Substitutions at the interface of a minibinder with a bacterial heme oxygenase

The target was a heme oxygenase from Pseudomonadota, an enzyme that cleaves the heme ring. The binding site was a largely helical surface on which exposed nonpolar side chains lay among acidic and basic ones.

Target sequence: MTATNNDPTTLNPNTSPTTAPPRSQRLKADTMATHEVLDKRIMASSPFDNPRNYARFLQAQYAFLRDVDALYEHAGLAALLPDLEQRRRYASIAADLRDLEAPLPSDAAEPPFGTELDLATALGWLYVSEGSKLGAAILYKLAGKIGLDEQFGARHLAGHPDGRARHWRDFTAVLDAAPLDAGGEERVVAGARAAFMRMHGHVEAYA

Starting minibinder, 73 residues: MSKMDELFSIFIQLYALVMESGNYTEEDRKEFNDAFQELKEIDMEEDINEEDAEKLLEKMISLKKKVKERLAQ

Modelled complex:
Amino acid sequence: MTATNNDPTTLNPNTSPTTAPPRSQRLKADTMATHEVLDKRIMASSPFDNPRNYARFLQAQYAFLRDVDALYEHAGLAALLPDLEQRRRYASIAADLRDLEAPLPSDAAEPPFGTELDLATALGWLYVSEGSKLGAAILYKLAGKIGLDEQFGARHLAGHPDGRARHWRDFTAVLDAAPLDAGGEERVVAGARAAFMRMHGHVEAYA
Amino acid sequence: MSKMDELFSIFIQLYALVMESGNYTEEDRKEFNDAFQELKEIDMEEDINEEDAEKLLEKMISLKKKVKERLAQ
């Protein structure tokens, strides 16, 4: 029943609940349907047809990045992820909105948390925030169709010097390895689901 | 042109044909959104799975032809 090898990264059959698939793979599976619904809703707003539609897309993204900005100052996350501050996008998306002369969302909804969030819940929210960078290369090329680039309107979609794929893999490695207490796995999933729901609400508000 | 460049190029053309033109069916939109998800997965892989990339390319070219034929006068 139990199967083991000399390399923990080698594929083997499941042995017990504590050797379940990596946390990031489980989280992807648990949130995949929600993520697909969100992406479908975003594309239904035709965000890359013209700068006006794109600005509305940016307003929704900005509102979400404001919600989660405290994560990038979270001490527990900083201890796990040395480049946490480099991953912060709030300022770059605000600059993109200014280029488009679009109003920054000013709605009074307070961010759902500050820096005091428990680590497991914070990892779930960060999973969604970091995962929202997936596809940025595709979206950046679409933004180019309407005359936008890393110097005007599309800074937040531009690539990092270290590469998007590497940044994502570094994050998921940290997510997979993070030590969590009893109930931590459920809180990671709940945090990610809450984050997707929050983003979906913003997309609907600014559609 | 690299495989990824080909995939991106066709996807950009599909956006124009399916999302911008207004001449599409709900099935076309579903196929477009499915292609977007597949393209995101391929783009993030360390090593491109050539079989998956080729299948996606064929799907997108087929969708492009289908939409263009409906638009033909």
């Amino acid at each position: 029943m139990t199967a083991t090898n000399n390399d923990p990264t080698t594929l083997n059959p499941n042995t017990s609940p504590t050797t379940a698939p990596p946390r990031s793979q489980r989280l992807k599976a648990d949130t995949m349907a929600t993520h697909e619904v969100l992406d479908k809703r975003i594309m239904a707003s035709s965000p890359f047809d013209n700068p006006r539609n794109y600005a509305r897309f940016l307003q929704a993204q900005y509102a979400f990045l404001r919600d989660v900005d405290a994560l990038y100052e979270h001490a527990g996350l900083a201890a796990l992820l040395p480049d946490l501050e480099q991953r912060r996008r709030y300022a770059s998306i605000a600059a993109d909105l200014r280029d488009l002369e679009a109003p920054l969302p000013s709605d009074a909804a307070e961010p759902p948390f500050g820096t005091e969030l428990d680590l497991a819940t914070a990892l779930g929210w960060l999973y969604v925030s970091e995962g929202s960078k997936l596809g940025a290369a595709i979206l950046y090329k679409l933004a180019g169709k309407i005359g936008l680039d890393e110097q005007f309107g599309a800074r937040h979609l531009a690539g990092h010097p270290d590469g998007r794929a590497r940044h994502w893999r570094d994050f998921t490695a940290v997510l997979d390895a993070a030590p969590l207490d009893a109930g931590g796995e459920e809180r990671v999933v709940a945090g990610a689901r809450a984050a997707f729901m929050r983003m979906h609400g913003h997309v609907e508000a600014y559609a | 042109m690299s495989k990824m460049d080909e995939l991106f190029s066709i996807f950009i053309q599909l956006y124009a044909l399916v999302m911008e033109s207004g001449n599409y069916t709900e099935e076309d939109r579903k196929e477009f959104n499915d292609a977007f998800q597949e393209l995101k997965e391929i783009d993030m892989e360390e090593d491109i799975n050539e079989e998956d990339a080729e299948k996606l390319l064929e799907k997108m070219i087929s969708l492009k032809k289908k939409v263009k034929e409906r638009l033909a006068q």

All structures and outcomes described here were computed by a structure prediction model, and none was tested experimentally. Each step was compared with the parent sequence, meaning the best design up to that point, and every substitution was made in the binder.

The first step combined F32L and N33A in helix 2, and it ranked far worse. Binder N33 had rested against target K40, which alanine no longer reached, while position 32 only grazed target M43 with either side chain. Polar links from binder Y15, E20 and Q37 also disappeared. This suggested a shift of the whole interface, which the small local changes did not readily explain.

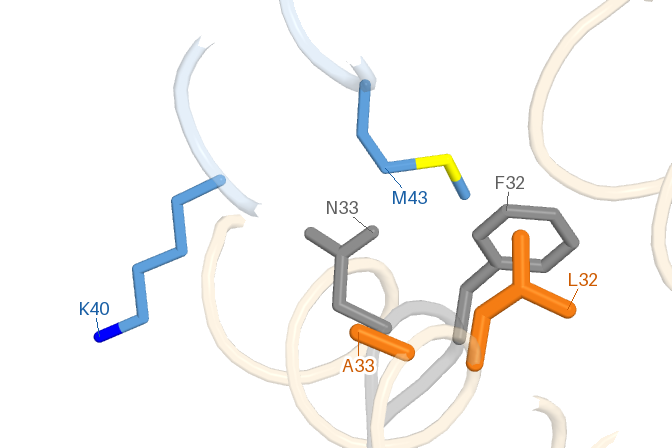
N33A and F32L near target K40 and M43, with old side chains in gray, new ones in orange and target residues in blue. Dashes in these pictures mark polar contacts in a single prediction; the text goes by what most predictions agree on, which may be fewer bonds.

K30D, also in helix 2, was predicted to boost binding. The lysine had made no lasting contact, whereas the aspartate formed a salt bridge with target K40. Reversing the charge probably turned an unhelpful neighbor of that lysine into a partner, and K30D entered the parent sequence.

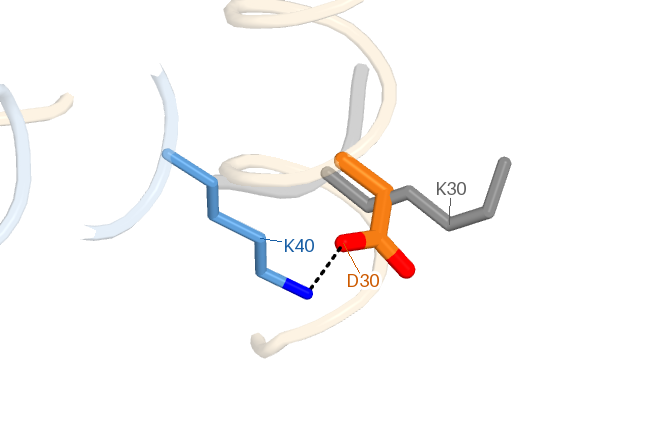
K30D beside target K40.

The third step joined I12R in helix 1 to E26L, E41D and D43E in helix 2, and was predicted to diminish binding sharply. Binder I12 had lain against target K141, L142 and K145, and arginine kept only the latter two. Binder D41 bridged to target K28, but the new L26 and E43 made little or no contact. A positive charge between two target lysines was a plausible cause, although it could not be separated from the other changes.

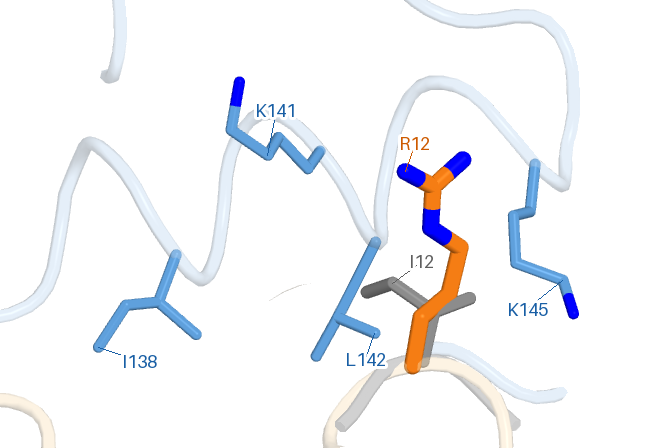
I12R with target I138, K141, L142 and K145.

I12Y, made alone, ranked far worse. The tyrosine touched target I138, K141 and L142 and hydrogen-bonded to the I138 backbone, but it left target K145, and binder Q37 lost its contact with target E36. The ring may have been too bulky to let the helices settle, a cost that a new hydrogen bond need not repay.

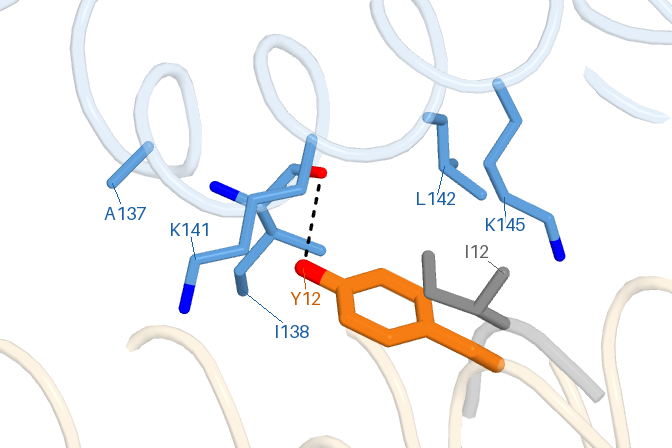
I12Y with target A137, I138, K141, L142 and K145.

With K40E in helix 2, the design was predicted to bind much more weakly. The binder's K40 had formed a salt bridge with target D39 and lain along target G135 and I138. Glutamate still touched the target loop at L134 and G135, but it set a negative charge beside D39. Exchanging attraction for repulsion was the likely reason for the loss.

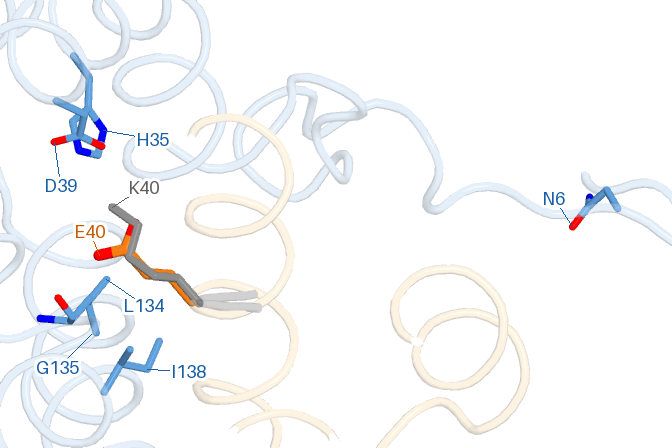
Binder K40E with target N6, H35, D39, L134, G135 and I138.

The sixth step, E26D and Q37M in helix 2 with E45Q and E46R in the following loop, ranked worse. Methionine lay against target H35 and E36 but gave up the glutamine's hydrogen bond to target D39, and binder R46 came close to the like-charged target R169. Either change could have contributed. Binder positions 26 and 45 lost only marginal contacts, and binder N33 drew away from target K40.

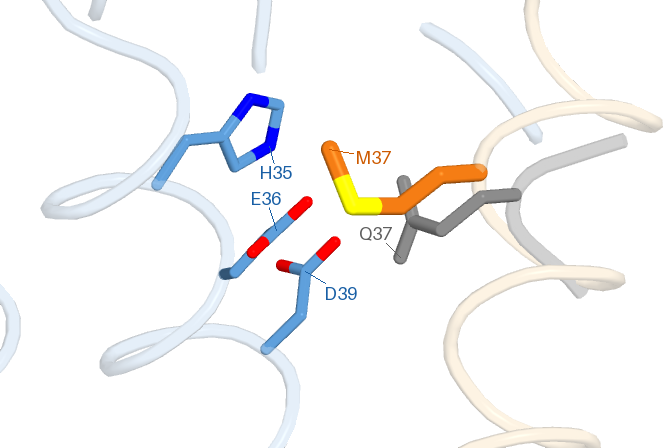
Q37M with target H35, E36 and D39.

Together, I12V and M19I in helix 1, Q37R in helix 2 and D52A in helix 3 were predicted to boost binding. The smaller valine retained target K141 and L142, and position 19 moved from target M43 to S46. Binder R37 traded a hydrogen bond with target D39 for a salt bridge with target E36, binder E46 gained one with target R169, and position 52 stayed clear of the target. Better charge pairing may have helped, but no single substitution could be credited. All four were carried forward.

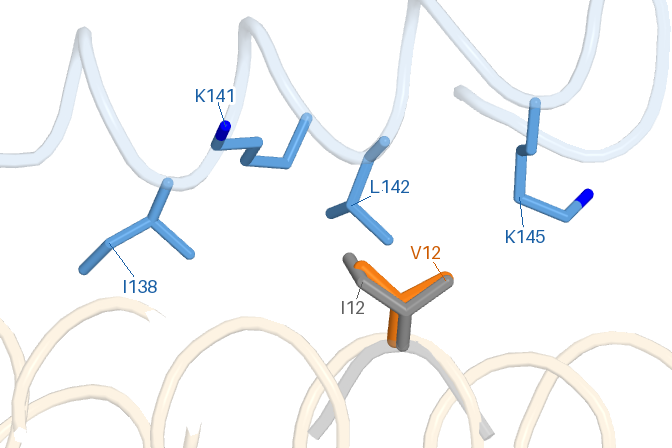
I12V with target I138, K141, L142 and K145.

The pair Y15F and K40L, in helices 1 and 2 respectively, ranked far worse. This binder could not be placed reliably on the target. In the parent sequence, Y15 had nestled against target M43, F48 and L142 while hydrogen-bonding to the backbone of target S46, F48 and D49 and to the D49 side chain. Phenylalanine lacks the hydroxyl for such bonds, and leucine cannot form a salt bridge with target D39, so two polar anchors were probably removed at once.

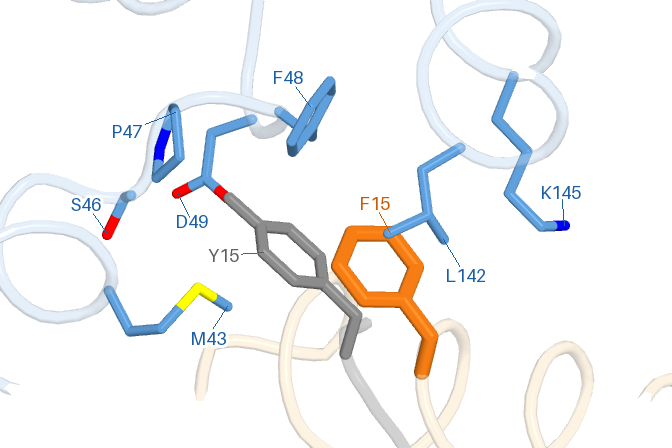
Y15F with target M43, S46, P47, F48, D49, L142 and K145.

The ninth step introduced F32L, F36L and L39S in helix 2 and E46A in the loop, and was predicted to diminish binding greatly. No dependable arrangement of the complex emerged, leaving only the old contacts to interpret. Binder F32, F36 and L39 had together covered target M43, I138 and L139, and binder E46 had paired with target R166 and R169. The smaller replacements presumably gave up both nonpolar burial and charge pairing.

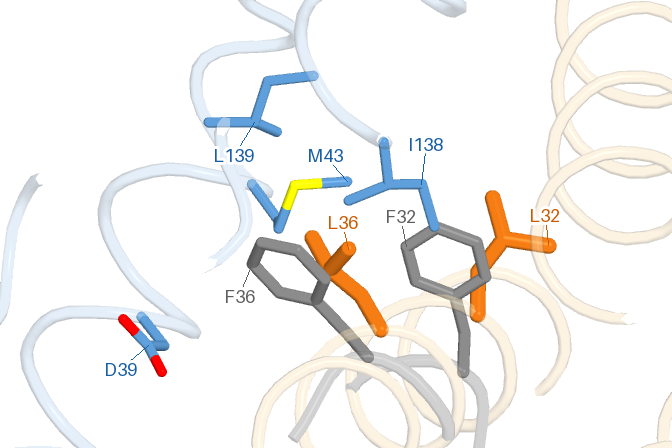
F36L and F32L with target D39, M43, I138 and L139.

E46F left the ranking essentially unchanged. In place of the glutamate's salt bridges, the ring spread over target D162, A165, R166 and R169. Elsewhere, binder K40 reached target L134, and binder D34 approached the similarly charged target E36. Added surface contact may have offset the poorer charge pairing, and the parent sequence kept E46.

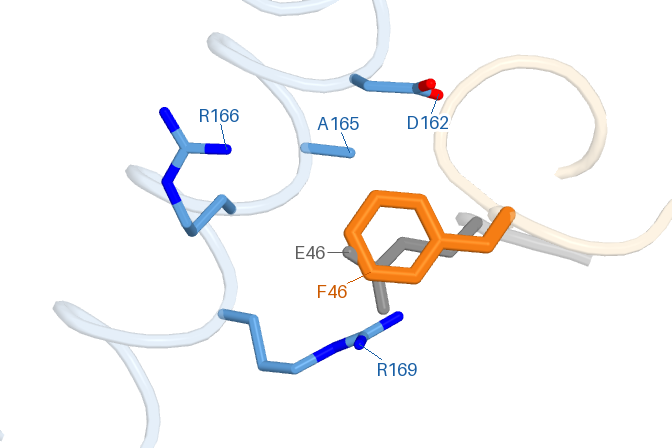
E46F with target D162, A165, R166 and R169.

A helix 2 variant carrying N33L, L39S, E41I and D43E was predicted to bind far more weakly. Binder L33 settled against target D39, K40 and M43, and binder E43 gained a salt bridge with target R164 and a hydrogen bond to the target's G135 backbone. However, serine scarcely reached target I138, isoleucine could not bridge to target K28, and binder F32 and F36 both left target M43. The new contacts apparently failed to compensate for these losses.

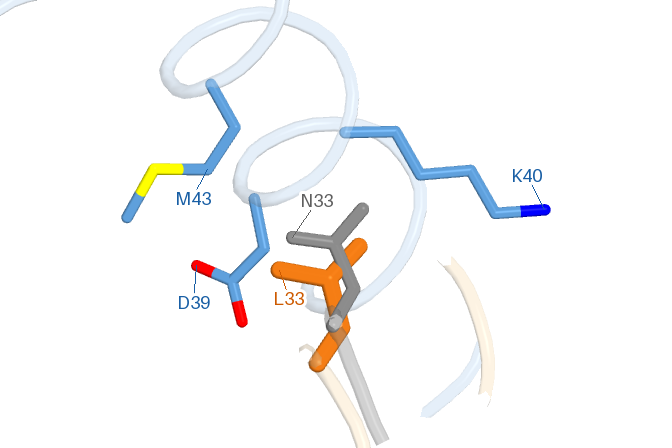
N33L with target D39, K40 and M43.

L39V and M44R, in the same helix, ranked far worse. The shorter valine only brushed target I138, which binder K40 also ceased to touch. Arginine kept the methionine's contacts with target L134 and W168 but brought a positive charge near target K28. Poorer coverage of I138, charge repulsion or both could have been responsible.

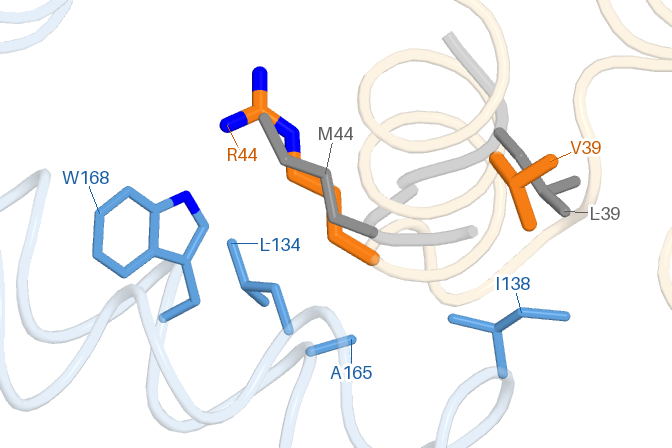
M44R and L39V with target L134, I138, A165 and W168.

With E20K in helix 1 and Y24A in the adjoining loop, the design was predicted to bind more tightly. Binder E20 had bridged to target K145 but also sat against the acidic target D49. Lysine kept the contact with D49 without that repulsion, which may have outweighed the lost bridge. Binder V12 gained contact with target K145, as did binder N33 with target M43. Position 24 had no persistent contact before or after, although an indirect effect could not be excluded. Both substitutions joined the parent sequence.

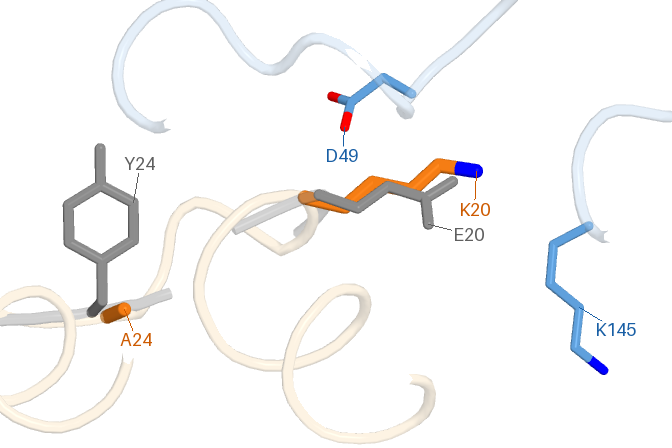
E20K and Y24A with target D49 and K145.

The fourteenth step, Y15A and K20E in helix 1 with N33E and E41G in helix 2, ranked far worse. The position of the binder became uncertain. Alanine removed the ring and hydroxyl that had engaged the target loop from S46 to D49, and K20E restored an acid at the position that had faced D49. The other two changes replaced partners of target M43 and K28, so the cause could not be narrowed to one residue.

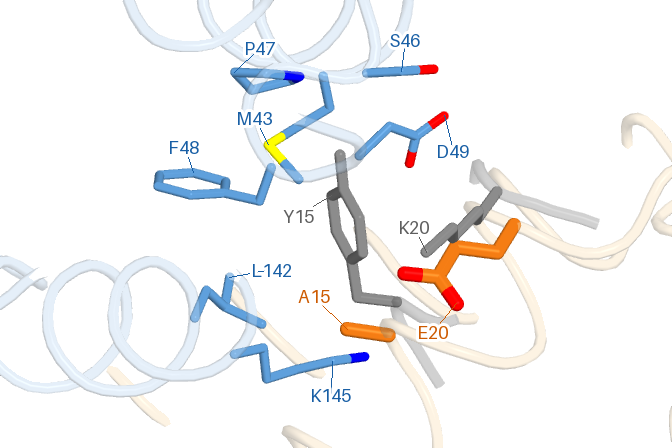
Y15A and K20E with target M43, S46, P47, F48, D49, L142 and K145.

F8M in helix 1 made no appreciable difference to predicted binding. Methionine lay against target A137, I138 and K141 just as phenylalanine had, suggesting that a sizeable nonpolar side chain sufficed without an aromatic ring. F8 was retained.

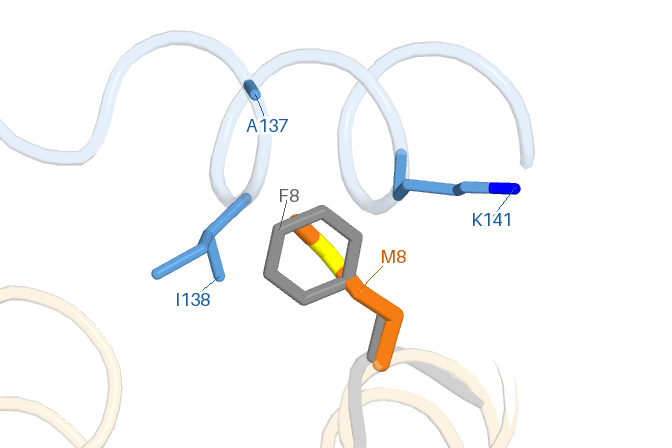
F8M with target A137, I138 and K141.

The best design overall came from the thirteenth step and carried I12V, M19I, E20K, Y24A, K30D, Q37R and D52A. It ranked far better than the starting design, and its interface was predicted with confidence.

Final sequence: MSKMDELFSIFVQLYALVIKSGNATEEDRDEFNDAFRELKEIDMEEDINEEAAEKLLEKMISLKKKVKERLAQ

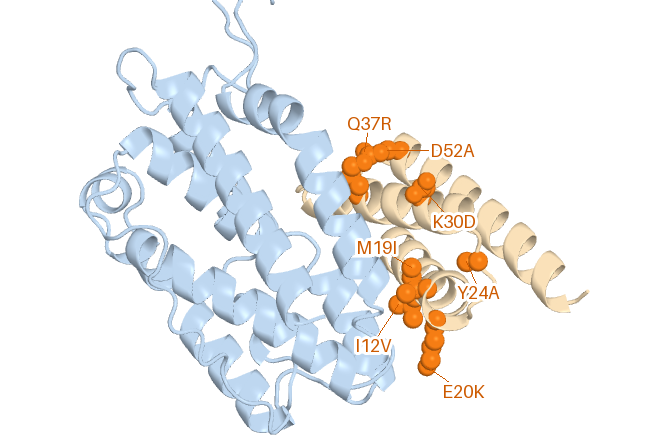
The whole final complex, with the target in pale blue, the binder in pale orange and side chains that differ from the start as orange spheres.

Overall, the predictions favored a binder whose first two helices covered target M43, I138, L139 and L142 with nonpolar side chains. Binder F11, F32, F36 and L39 served this purpose, along with phenylalanine or methionine at position 8 and a compact branched residue at 12, while binder M44 covered target L134 and W168. Tyrosine at 15 supplied both a ring for burial and hydrogen bonds to the target loop, although it was never changed in isolation.

Around this center, the predictions favored complementary charges. The clearest cases were an acid at binder position 30 facing target K40 and a lysine at binder position 40 facing target D39. Binder K20, R37 and E41, opposite target D49, E36 and K28, fitted the same pattern, while position 46 accepted glutamate or phenylalanine. The changes to avoid were large side chains at position 12, an acid at position 40 and, on the evidence of combined substitutions, arginine at 44 or 46, loss of the tyrosine at 15 and smaller residues at 32, 36 or 39.